# Designing a nanobody against a bacterial ABM domain-containing protein

The target is an ABM domain-containing protein from bacteria: MSTPLTLIATITAAPGHAEALERELRALVAPSRAEAGCLQYDLHQDRHDSHLFYMIEQWRDDAALERHQNTEHFLRFSRGNEALLQNVKIDQLYRLA

The starting nanobody, numbered sequentially along its chain, is: QVQLQESGGGLVQPGGSLRLSCAASGFTDNTIFEYWVRQAPEKGLEWVSVIRPKGDSIYYADSVKGRFTVSRDNAKNTLYLQMNSLKPEDAAQYYCAKFGIDPDGYLKTVRGQGTQVTVSS

Here is the predicted structure of the unmutated complex.
Amino acid sequence: MSTPLTLIATITAAPGHAEALERELRALVAPSRAEAGCLQYDLHQDRHDSHLFYMIEQWRDDAALERHQNTEHFLRFSRGNEALLQNVKIDQLYRLA
Amino acid sequence: QVQLQESGGGLVQPGGSLRLSCAASGFTDNTIFEYWVRQAPEKGLEWVSVIRPKGDSIYYADSVKGRFTVSRDNAKNTLYLQMNSLKPEDAAQYYCAKFGIDPDGYLKTVRGQGTQVTVSS
């Protein structure tokens, strides 16, 4: 039985950079959703902390996630936006129900 | 804990060549990619080249395509940047870096101290 991989990225903007970070994160959504192995890619902002964002992702399998991390849009975001980021935490999950 | 050390910089004439090395010691899991960046005086960091650990995906900035070649020696855990046809615009401090997820789940960039490349006629 194959269970999709769930990934939650908790992304904290550097002070004063929440708006710029949101723009860059929004730019990732459509290209990521267009990847064949992407089952979900949804950007969220915390209801109370404007600097706190979540990307809630589902990938068909580990290989799909690896391909995502090798795309031009992922690499461009990752190497171009260090100044906007205070912290990024990655949690990889299996869905149990 | 990973440490990165760059070497191979120096003074070279326009049109010349240099090979930079980046030796990694210590270890991290989950390296997503490795890359070279450079910084000229009063400029931000400019990415130069990116390579995945398996060596199967390589990207270059347009400003260096056709002149620079990134490679890895996996047995030595060393990243290289061969720089040919150097221009004055290439003069900068060059850093190697690793981007990945640490054991606690945080995205981290580890960067070395850099090596200076000077291009003068």

Every structure and change in binding described here is a computational prediction, not a measurement.

## CDR2 and the target helix around N70

Design 1 makes the CDR2 mutations R52G/S57A, and predicted binding is improved over the starting nanobody. R52 lies against the target's E66 and N70 and forms a salt bridge with E66, whereas glycine only grazes N70. At position 57, alanine rests against N70, which serine hardly reaches. Smaller side chains may let the loop settle against the helix, although neither mutation can be credited alone. This design becomes the reference, the best so far, on which new mutations are made and judged.

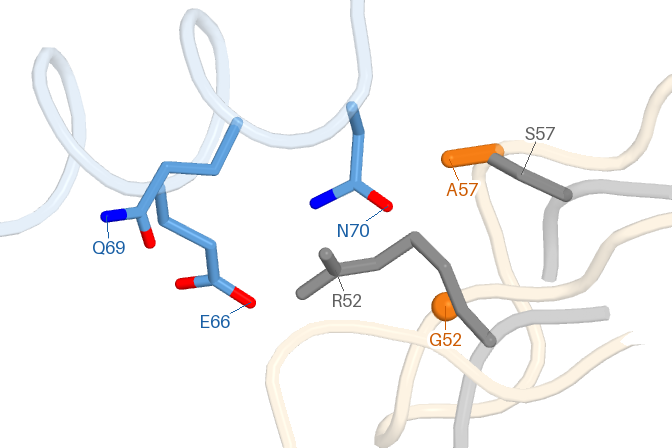
R52G/S57A near target E66, Q69 and N70, with old side chains in gray, new ones in orange and target residues in blue. Throughout, dashed lines are the polar contacts of just the one model drawn; the description keeps to bonds found in a majority of the models.

## CDR3 and the middle of the interface

Design 2 introduces I101L in CDR3, leaving predicted binding unchanged. Both side chains pack against the target's I90, a hydrophobic strand residue that seems indifferent to where its partner branches. The reference keeps I101.

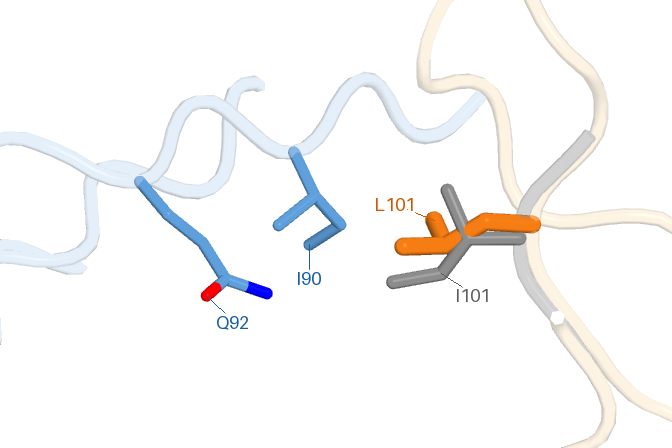
I101L beside target I90 and Q92.

Design 3 combines F99L/I101L in CDR3, and predicted affinity again holds steady. L101 still meets the target's I90, but L99 gives up the phenylalanine's packing against target F74 and S78, merely brushing S78. Since I101L alone is neutral, the ring appears to bring little net benefit. Neither mutation is kept.

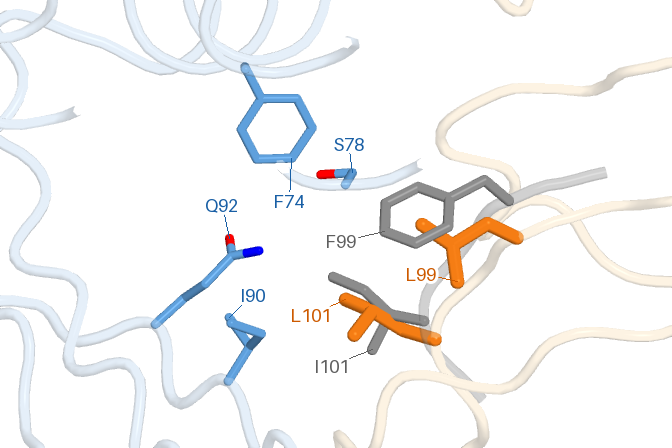
F99L/I101L with target F74, S78, I90 and Q92.

Design 4 places V50E in CDR2, with no real change in predicted binding. Glutamate preserves valine's contact with the target's L75 and adds a salt bridge to target R79. The cost of stripping water from the charged groups may cancel their attraction. V50 stays.

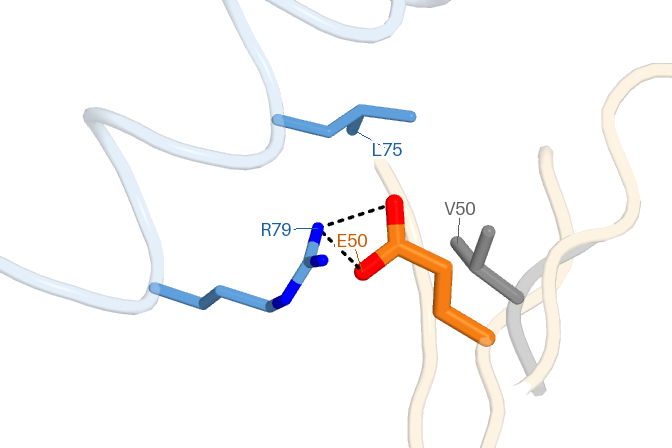
V50E next to target L75 and R79.

Design 5 carries G105E in CDR3 and is predicted to impair binding severely. In the reference, G105 makes a backbone-to-backbone hydrogen bond with the target's I90. The variant cannot be placed reliably on the target, so its contacts are unknown. Pairing with the target strand may require glycine's small size or its unusual backbone angles, but that explanation is tentative. The mutation is dropped.

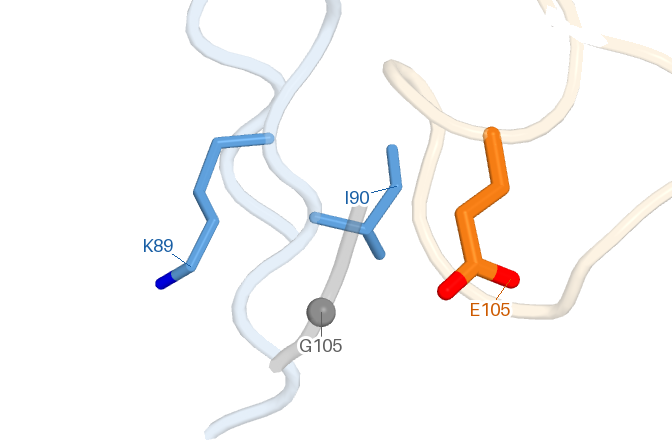
G105E near target K89 and I90, with the variant superimposed on the reference pose.

## The loops along the target's helical surface

Design 6 makes D56G in CDR2, and predicted affinity increases greatly. D56 has no stable contact with the target, and glycine itself only skims the target's N70. The gains appear nearby, where the binder's P53 now packs against target Q69 and N70 and forms a backbone hydrogen bond to N70. Glycine probably permits a loop shape that fits the helix better, and removing a negative charge may also help. This design is the new reference.

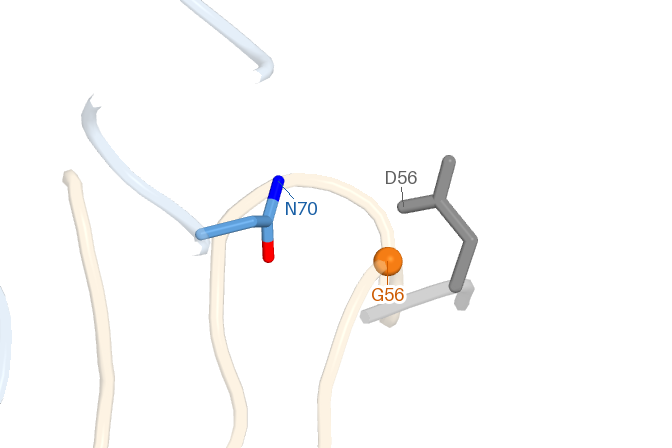
D56G beside target N70.

With F99G in CDR3, design 7 is predicted to improve binding. In the current reference F99 leans on the target's S78, while glycine makes no lasting contact. Elsewhere, the binder's V50 gains packing against target R79, and the binder's F33 loses it with target F74, L75 and R79. These contacts do not readily explain the gain. Removing the side chain may let the surfaces settle in a way that shortening it to leucine does not, although leucine was tested on an earlier reference. F99G is carried forward.

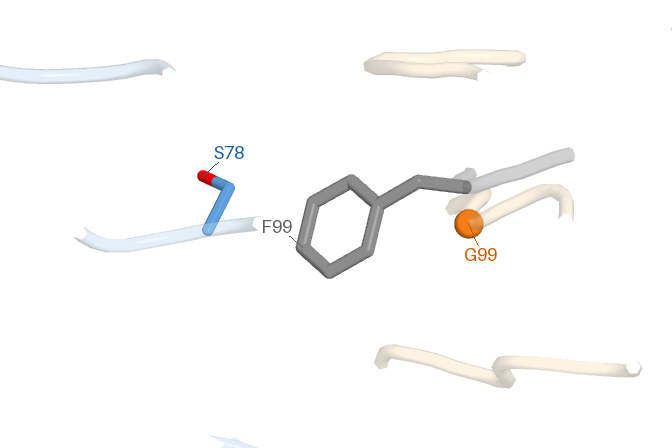
F99G near target S78.

Design 8 changes CDR1 with I32Q/Y35W, and the modelled interface deteriorates sharply. I32 packs against the target's Q69 and F74, but glutamine holds neither. Tryptophan at 35 still lies against target R79, yet lacks the tyrosine hydroxyl and loses the hydrogen bond to target E82. The binder's F33 regains target L75, while its P53 stops packing on target N70. Either the lost hydrophobic contact or the bulkier ring with its missing bond could be responsible. Both mutations are discarded.

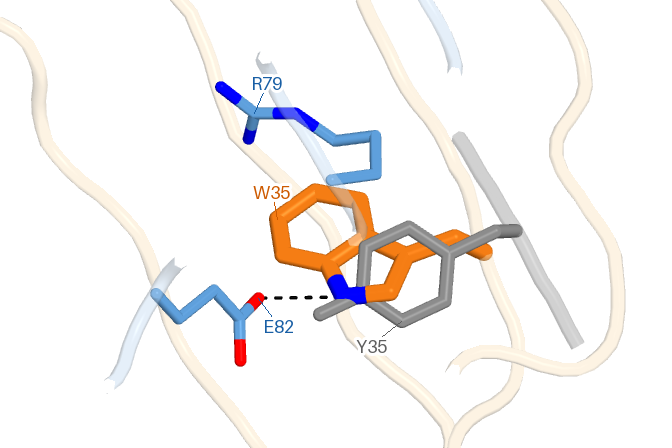
Y35W with target R79 and E82.

Design 9 puts A57N in CDR2, and predicted binding is strongly reduced. Alanine both nestles against the target's N70 and hydrogen-bonds to it through the backbone. Asparagine keeps that bond and adds another to the N70 backbone, but the packing disappears, as does the backbone bond from the binder's G56 to N70. A larger polar group seems to disturb the close fit of the loop, so A57 remains.

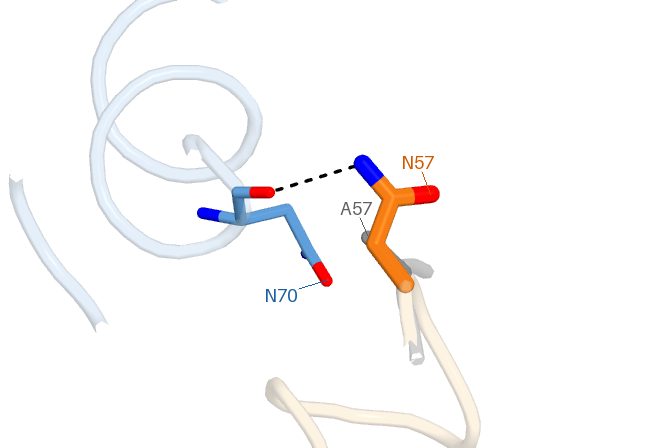
A57N beside target N70.

Design 10 pairs mutations in CDR1 and CDR3, Y35Q/I101M, and predicted affinity is essentially unchanged. Glutamine trades tyrosine's packing on target R79 and hydrogen bond to target E82 for a bond to the R79 backbone. Methionine continues to cover the target's I90.

The surrounding binder residues adjust: T109 hydrogen-bonds to target E82, F33 meets target R79, and the D104 backbone bonds to target K89. Meanwhile, the binder's I32 and P53 lose their packing on target Q69 and N70, respectively. Gains and losses plausibly balance, with T109 taking over at E82. The reference stands.

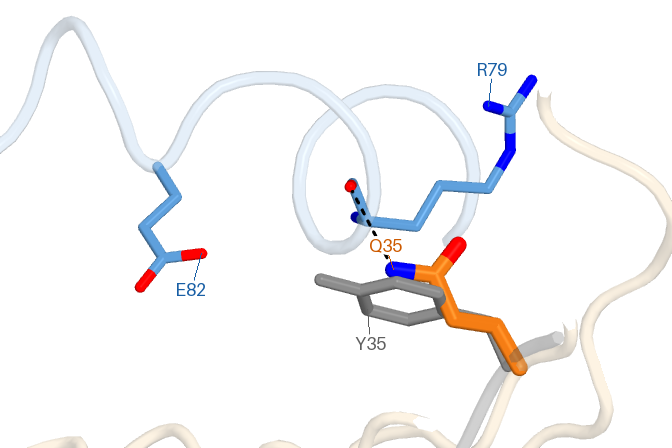
Y35Q with target R79 and E82.

Design 11 brings G55L into CDR2, and the modelled interface is neither better nor worse. Glycine scarcely reaches the target's N70, whereas leucine packs against target E66, R67 and N70 and makes a backbone hydrogen bond to E66. In exchange, the binder loses the salt bridge from K54 to target E66 and the packing of I32 on target Q69. The new contacts seem only to replace the old, and G55 is retained.

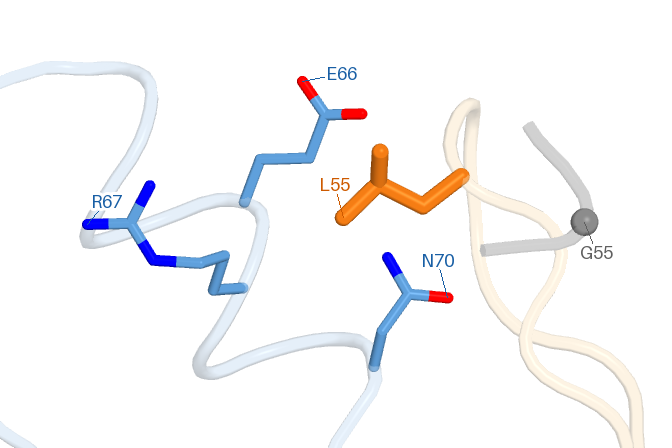
G55L near target E66, R67 and N70, with the reference binder superimposed on the new pose.

Design 12 trims the same loop with P53G/K54G, and predicted binding stays level. Proline's packing on target Q69 and N70 and its backbone bond to N70 give way to a glancing contact. Lysine's packing and salt bridge with target E66 vanish, along with the bond from the binder's G56 to target N70. The contacts do not explain why so much loss is tolerated, and the result cautions against attributing the benefit of D56G solely to the P53 contacts. Neither mutation is adopted.

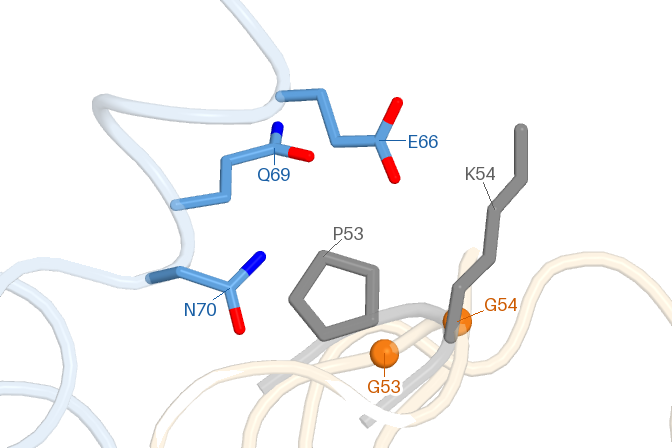
P53G/K54G with target E66, Q69 and N70.

Design 13 makes D29L in CDR1, with no appreciable effect on predicted affinity. Neither residue engages the target consistently, so the added hydrophobic surface apparently has nothing to bury itself against. The reference keeps D29.

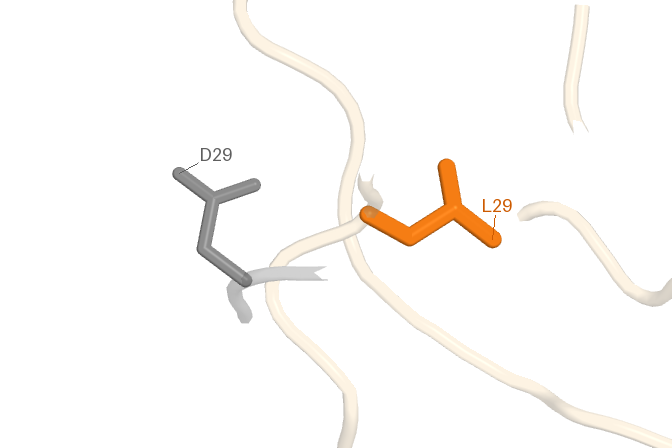
D29L with the reference binder superimposed on the new pose and no target residue near enough to draw.

## The N70 patch and the target strand

Design 14 tests A57Y in CDR2, and predicted affinity decreases. Tyrosine retains both the backbone hydrogen bond and the packing with the target's N70, so the contacts offer no clear cause. Its ring may be awkward to accommodate in this loop. Size cannot be the whole story, because the smaller asparagine, which loses the packing, does more harm. Alanine stays.

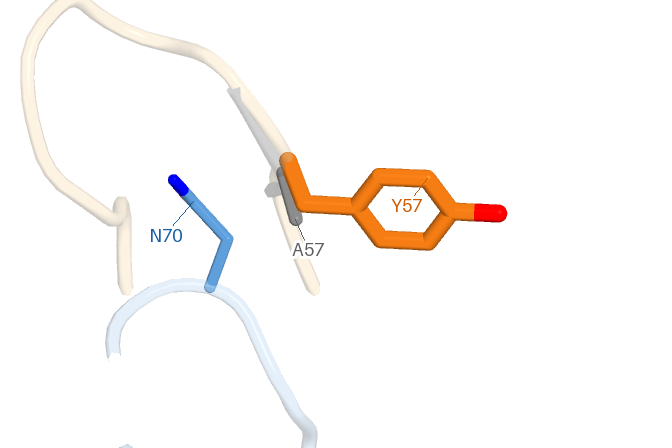
A57Y beside target N70.

Design 15 introduces Y106I in CDR3, and predicted binding is unchanged. Tyrosine spans N87 and K89 on the target strand, while isoleucine touches only K89. A nonpolar side chain against the long hydrocarbon portion of that lysine may be sufficient. Y106 is retained.

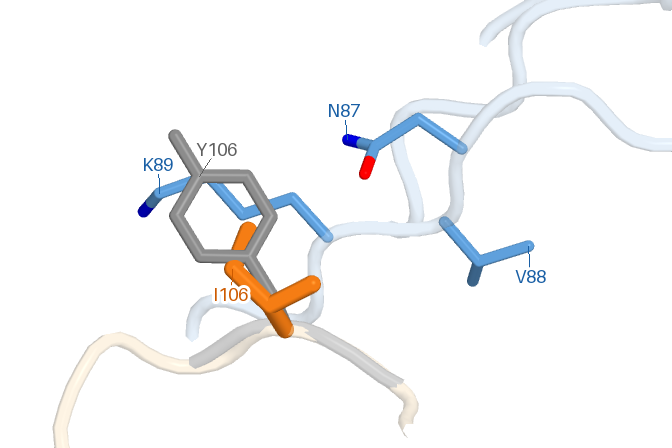
Y106I along target N87, V88 and K89.

Design 16 restores two starting CDR2 residues through G56D/A57S, and predicted binding is greatly reduced. The backbone hydrogen bonds from binder positions 53, 56 and 57 to the target's N70 all disappear. Serine still packs against N70 and bonds to its backbone, but aspartate makes only slight contact. The effects of the two mutations are not separated here, though the result agrees with design 6 in suggesting that glycine at 56 helps shape the loop. The reference is left as it is.

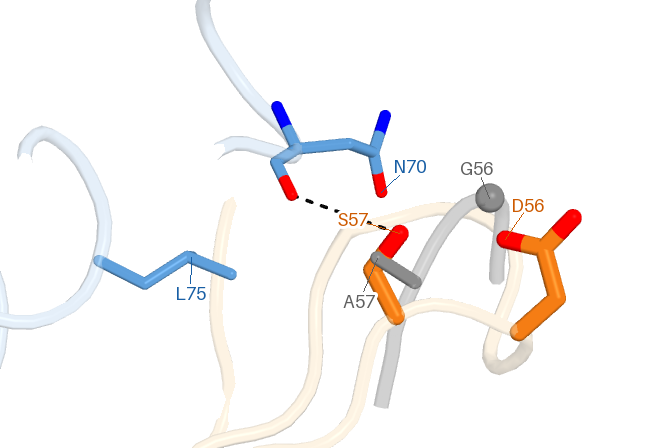
G56D/A57S with target N70 and L75.

## The interface as a whole

The best design overall is design 7, which carries R52G/D56G/S57A/F99G. Its predicted binding is far better than that of the starting nanobody, and its interface is modelled with confidence.

Its sequence is: QVQLQESGGGLVQPGGSLRLSCAASGFTDNTIFEYWVRQAPEKGLEWVSVIGPKGGAIYYADSVKGRFTVSRDNAKNTLYLQMNSLKPEDAAQYYCAKGGIDPDGYLKTVRGQGTQVTVSS

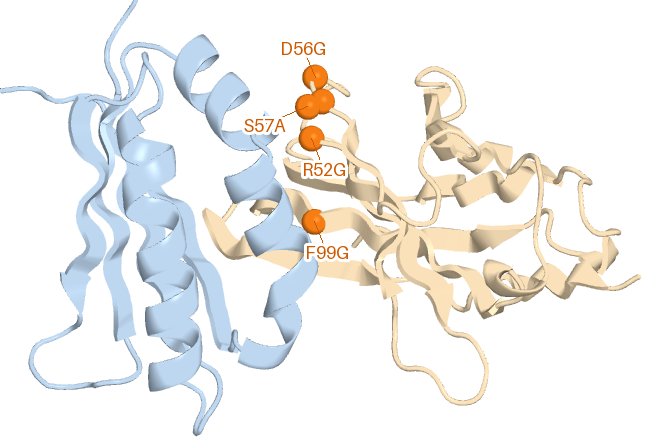
The whole final complex, with the target in pale blue, the binder in pale orange and the side chains that differ from the start as orange spheres.

Around the target's N70, the predictions favor a compact CDR2 that can approach with its backbone. Glycine at binder position 56 has the clearest support. Alanine at 57 is preferred to asparagine or tyrosine, while glycine at 52 is supported only in combination with A57. Positions 53 to 55 are more forgiving.

Along the rest of the helical surface, the predictions favor keeping the binder's hydrophobic I32 against target Q69 and F74, and its Y35 against target R79, with a hydrogen-bond donor available for target E82. The binder's F33, W47, V50 and Y59 complete this surface, although the aromatic residues among them are never mutated.

At the target strand, the modelled interface relies on backbone pairing of the binder's G105 with target I90 and its L107 with target V88. Binder positions 101 and 106 accept the hydrophobic alternatives tried, and position 99 does best as glycine.

The changes to avoid are glutamate at 105, aspartate at 56, asparagine or tyrosine at 57, and the I32Q/Y35W pair. An extra salt bridge or more packing does not by itself raise predicted affinity in these designs, and every predicted gain comes from making side chains smaller.